# A nanobody against holo-[acyl-carrier-protein] synthase, swap by swap

Our target was holo-[acyl-carrier-protein] synthase from the Terrabacteria group: MDIKGIGIDLVEIARIERAITRHDNFVSRVFSSRERERCERSSRPGRRYAACFAAKEAASKALGTGVRGFGLREVEMLEDELGRPILVLSGKAGETAERRGITEIMVSVSHSGELAVAIAQAVG

Here is the starting nanobody, numbered sequentially along its chain: ELQLVESGGGLVQAGGSLTVSCAASGFSVRTNIVGWSRQAPGKERELVAGIFPGGIIKYADTVKGRFTISRDNAKNTLYLQMNSLKPEDTAMYYCARIEADFDGGTINFYWGQGTQVTVSG

All the structures and binding effects you will meet here were predicted by computer, not measured in a laboratory.

## F102->Q/G105->V

Let's begin in the binder's CDR3 loop, with F102->Q/G105->V. Predicted affinity fell far below that of the starting design, our first baseline.

Binder F102 had rested against target M106, V107, S108, I119 and Q121, while binder G105 made a backbone-to-backbone hydrogen bond with target V109. Glutamine gave up an aromatic surface, and valine may have crowded that backbone pairing. But the variant could not be placed reliably, and we can't divide the blame between the swaps.

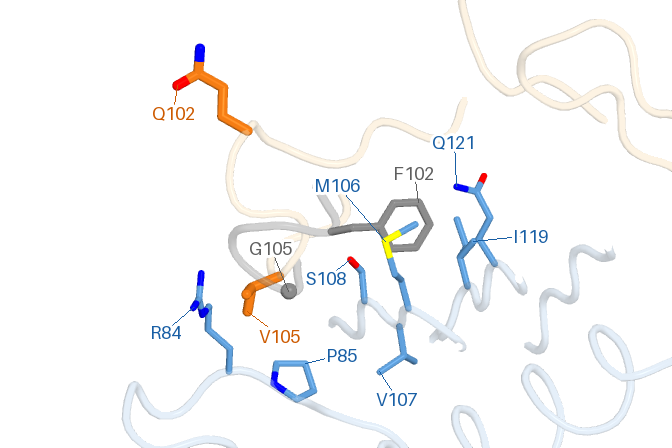
F102->Q/G105->V is laid onto the earlier pose, with old side chains gray, new ones orange and target residues, including P85, M106 and I119, blue. Dashes in these pictures mark polar contacts in a single prediction; the text counts only contacts that most of the models share.

## F102->L

With F102->L alone, the variant scored below the baseline. Leucine kept the position hydrophobic, but it is smaller than phenylalanine and has no flat ring. No dependable pose emerged, so we can only infer that it covered the patch around target M106 and I119 less well.

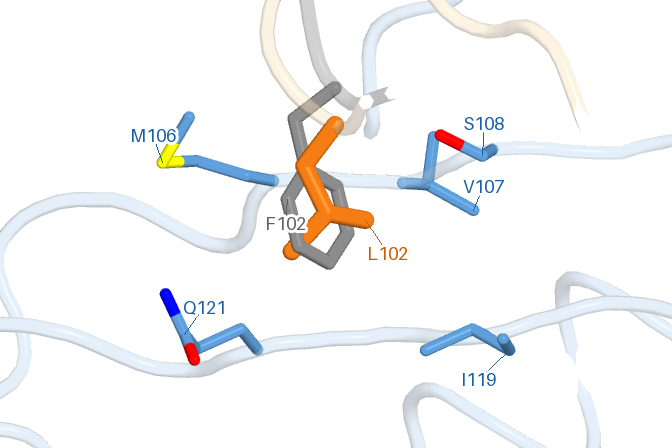
F102->L is shown with target M106, V107, S108, I119 and Q121.

## A100->R

Nearby in CDR3 came A100->R, and predicted affinity fell sharply. The alanine had only grazed target I119. Arginine's placement was uncertain, but a long, charged side chain may have been hard to accommodate beside that hydrophobic residue.

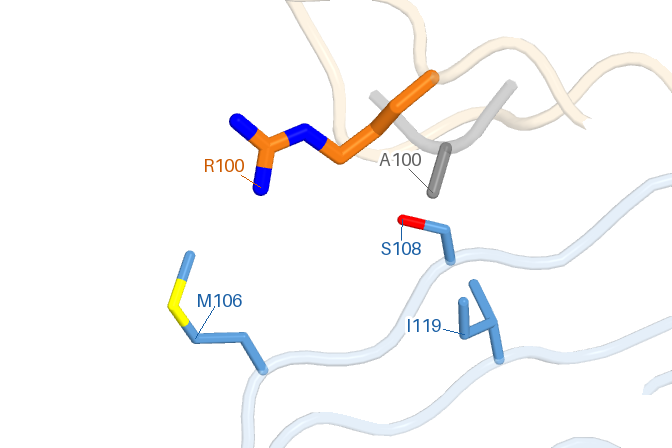
A100->R appears beside target M106, S108 and I119.

## F109->Y

F109->Y added just a hydroxyl to CDR3. This variant scored far below the baseline. The phenylalanine had lain against target I8 and V117, whose side chains cannot form hydrogen bonds. Burying a hydroxyl there could be costly, although there was no trustworthy pose to confirm that explanation.

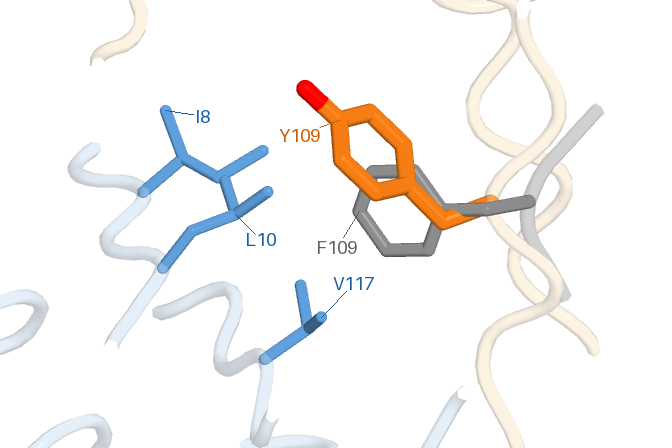
F109->Y is overlaid on the earlier pose, with target I8, L10 and V117.

## F52->Y/T106->N

Now take F52->Y/T106->N, in CDR2 and CDR3 respectively. Predicted affinity stayed about level.

The tyrosine kept phenylalanine's contacts with target I6 and I8 and also reached G7. The asparagine made a backbone hydrogen bond to target S108, which threonine had only brushed. Elsewhere, binder A100 settled against target I119, but binder I107 lost its backbone hydrogen bond to target S110, and binder W111 left target L10. Gains and losses apparently cancelled, and neither swap was kept.

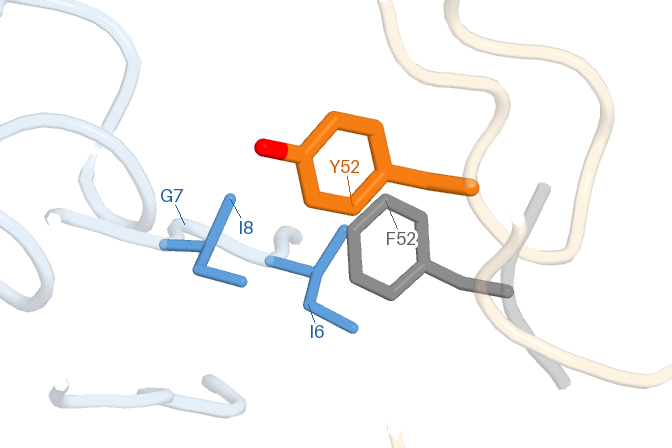
F52->Y is shown against target I6, G7 and I8.

## G104->R

With G104->R in CDR3, predicted affinity rose, and this variant became the baseline.

Like the glycine, the arginine made only glancing contact with target R84, so direct contacts don't explain the gain. The whole pose shifted, though. Binder E44 moved to target G113, giving up both a salt bridge with target R15 and an unfavorable approach to target E12. Binder A100 met target I119, binder L47 left target I8, and binder K58 neared the like charge of target K61. Replacing a flexible glycine may have changed the loop's preferred shape.

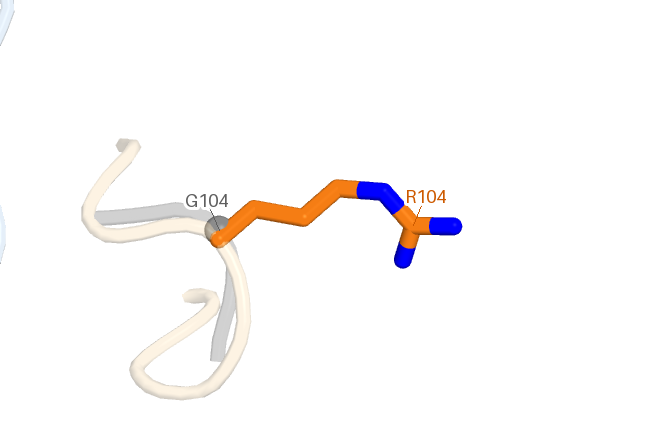
G104->R is shown with no target residue close enough to be drawn.

## G105->S

Next door, G105->S scored far below this new baseline. The serine leaned on target P85, and the glycine's backbone hydrogen bond to target V109 disappeared. The binder shifted too, returning its E44 to target E12 and R15 and pulling its P53 off target I6. Even a small side chain seemed enough to disturb the backbone pairing.

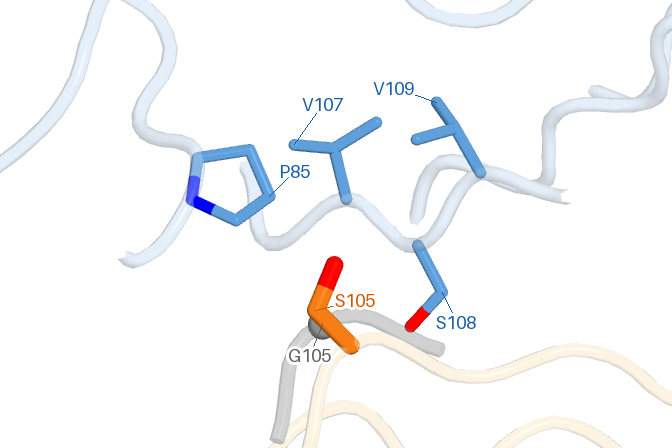
G105->S appears with target P85, V107, S108 and V109.

## G105->L/F109->R

For the CDR3 pair G105->L/F109->R, predicted affinity fell steeply. Leucine put bulk where glycine had paired with target V109. Arginine put a charge where the ring, in this baseline, only skimmed target S110, S112 and V117. The complex could not be modelled with confidence, and either swap might have been responsible.

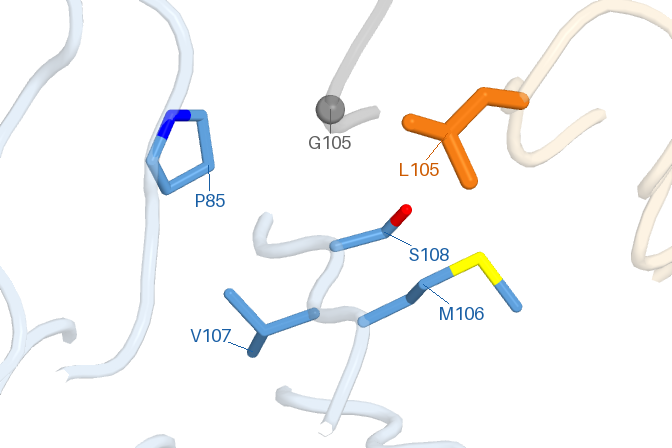
G105->L is laid onto the earlier pose near target P85, M106, V107 and S108.

## G105->N

What about G105->N? It scored below the baseline, though by less than serine had.

The asparagine touched target P85 and hydrogen-bonded to the backbone of target V109, in place of the backbone-to-backbone bond. The pose moved again, with binder F52 and I56 taking over from binder P53 on target I6. Size alone therefore didn't set the penalty. Perhaps the substitute bond partly made up for losing glycine.

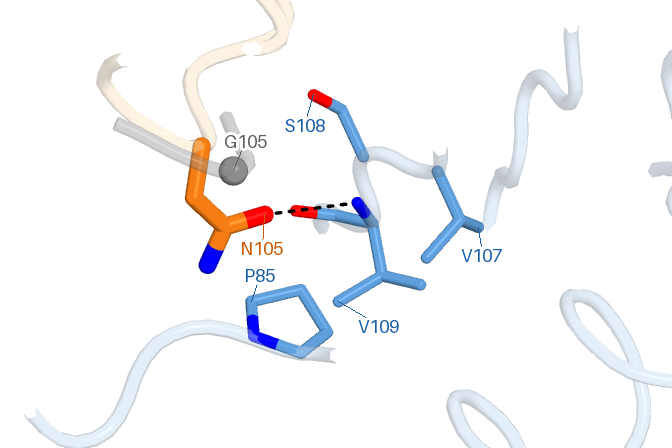
G105->N is shown among target P85, V107, S108 and V109.

## A100->W/F109->H

Still in CDR3, A100->W/F109->H scored far below the baseline. Binder A100 now sat against target I119, where tryptophan may simply have been too large. Histidine made binder position 109 more polar near target V117. With the swaps made together and no reliable pose, both explanations remained guesses.

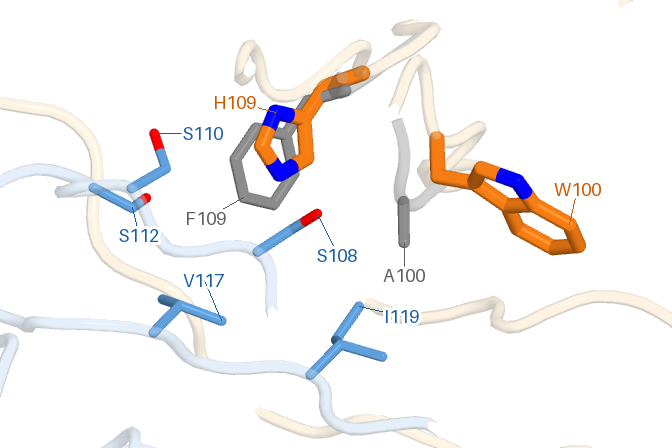
A100->W/F109->H is overlaid on the earlier pose, with target S108, S110, S112, V117 and I119.

## I33->Q

Let's move to CDR1 and I33->Q. Predicted affinity rose sharply, and the swap joined G104->R in the baseline.

Both side chains made only marginal contact with target I119, so the site itself offered little explanation. The visible changes were in the framework. Binder E46 came to rest on target S112 and G113 and hydrogen-bonded to the backbone of target E114. Meanwhile, binder E44 left target G113 and binder L47 left target L10. The benefit may have been indirect.

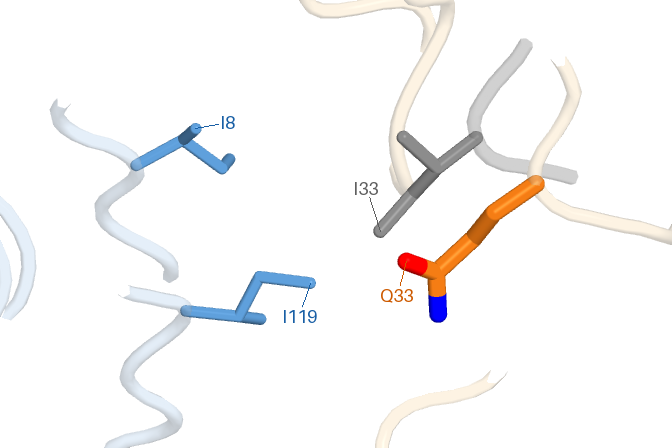
I33->Q appears near target I8 and I119.

## P53->L/D103->S

P53->L/D103->S changed CDR2 and CDR3 together. The variant scored above the baseline, and both swaps were carried forward.

The proline had contacted target I6, and leucine reached both I6 and I119. The serine lost aspartate's backbone hydrogen bond to target R84, and binder I107 lost contact with target A118. Wider hydrophobic coverage by leucine is a plausible reason for the gain, but neither swap was tested alone.

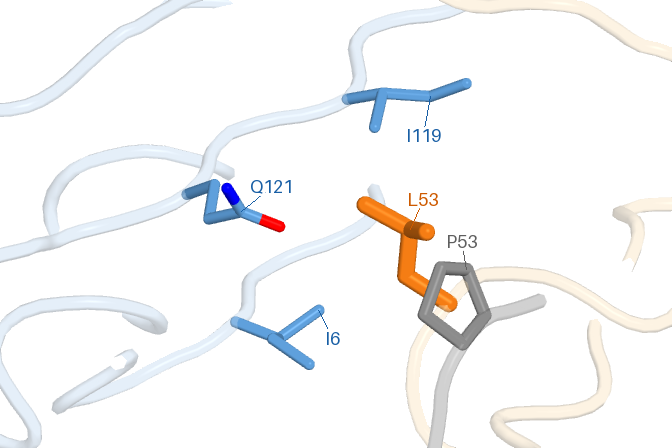
P53->L is shown with target I6, I119 and Q121.

## Q33->I

Q33->I put the original CDR1 residue back. Predicted affinity was essentially unchanged, so the baseline kept glutamine.

The glutamine had lightly touched target I8 and I119, and isoleucine just brushed I119. Notice that the same choice of residue had made a large difference before P53->L/D103->S. Its value may have depended on the surrounding sequence, though the contacts don't tell us how.

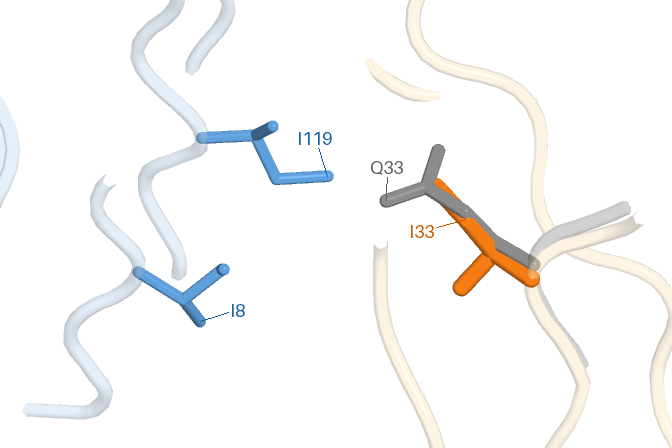
Q33->I is drawn alongside target I8 and I119.

## Y59->N/I107->Y

With Y59->N/I107->Y, predicted affinity fell a long way. Binder Y59, in CDR2, had scarcely reached target L10, whereas binder I107, in CDR3, had nestled among target S108, V109, S110, V117 and I119. A large tyrosine ring in that snug site is the natural suspect. Still, the variant gave no convincing pose, and the CDR2 swap may also have mattered.

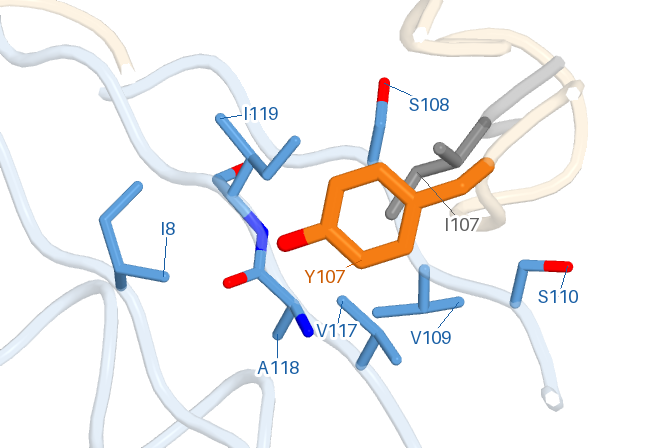
I107->Y is laid onto the earlier pose among target residues including S108, V109, S110, V117 and I119.

## K58->W

The CDR2 swap K58->W scored far below the baseline. Lysine had lain across target I8 and L10, despite the nearby positive charge of target K61. Tryptophan removed that repulsion but kept only the I8 contact.

As the pose shifted, binder F52 gained target I6 and binder L53 gained target Q121. However, binder E46 lost target S112, G113 and E114, and binder E44 approached the like charge of target E12. Lysine's slim, flexible chain probably fitted where a rigid ring system could not.

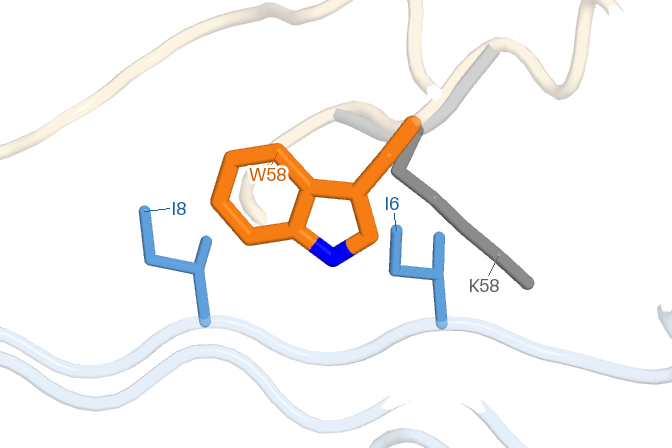
K58->W is shown with target I6 and I8, with the old binder laid onto the new pose.

## D101->S

Back in CDR3, D101->S made predicted affinity fall steeply. Both residues formed the backbone hydrogen bond to target S108, so that contact doesn't explain the loss. The binder moved, however, and its E46 let go of target S112, G113 and E114. Its E44 hydrogen-bonded to the backbone of target E12, bringing negative charges together. The aspartate may have helped hold CDR3 in shape.

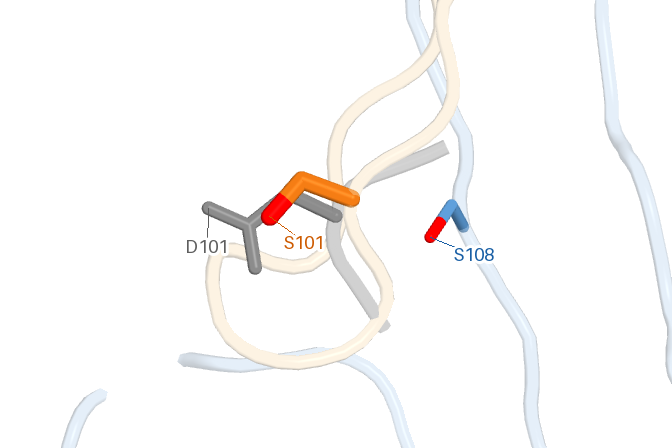
D101->S appears next to target S108.

## I33->Q/P53->L/D103->S/G104->R

The best design overall carried I33->Q/P53->L/D103->S/G104->R. It scored far above the start, and its interface was predicted with confidence.

Here is its sequence: ELQLVESGGGLVQAGGSLTVSCAASGFSVRTNQVGWSRQAPGKERELVAGIFLGGIIKYADTVKGRFTISRDNAKNTLYLQMNSLKPEDTAMYYCARIEADFSRGTINFYWGQGTQVTVSG

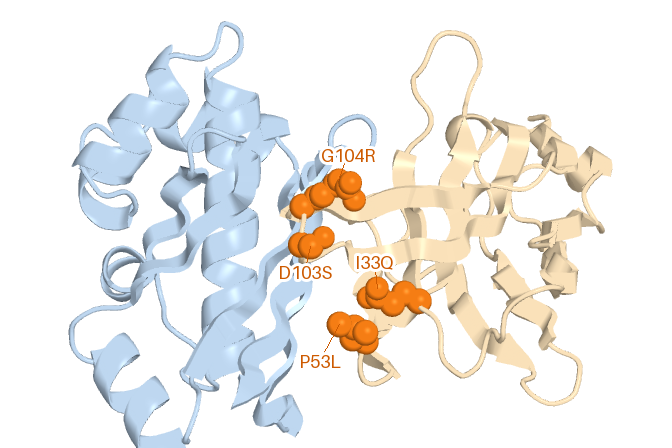
The whole final complex is shown with the target pale blue, the binder pale orange and side chains that differ from the start as orange spheres.

So what does this target want from a binder? The predictions favored hydrophobic cover for its strand residues I6, I8, L10, M106, V117 and I119. Binder F52, L53, I56 and the flexible chain of K58 supplied it from CDR2. In CDR3, the preference was for an aromatic F102 and a small A100, with a branched I107 filling the site beside them.

They also favored backbone hydrogen bonds from binder D101, G105 and T106 to target S108 and V109, with aspartate preferred at 101 and glycine at 105. Arginine was favored at binder 104 despite little direct contact, and the best pose set framework E46 against the target's loop at G113 and E114.

On the binder side, the predictions argued against any side chain tried at 105, a smaller residue at 102, bulk at 58 or 100, added polarity at 109 and, less certainly, a large ring at 107. Swaps that kept a local contact could still move the entire binder, so check the whole interface each time.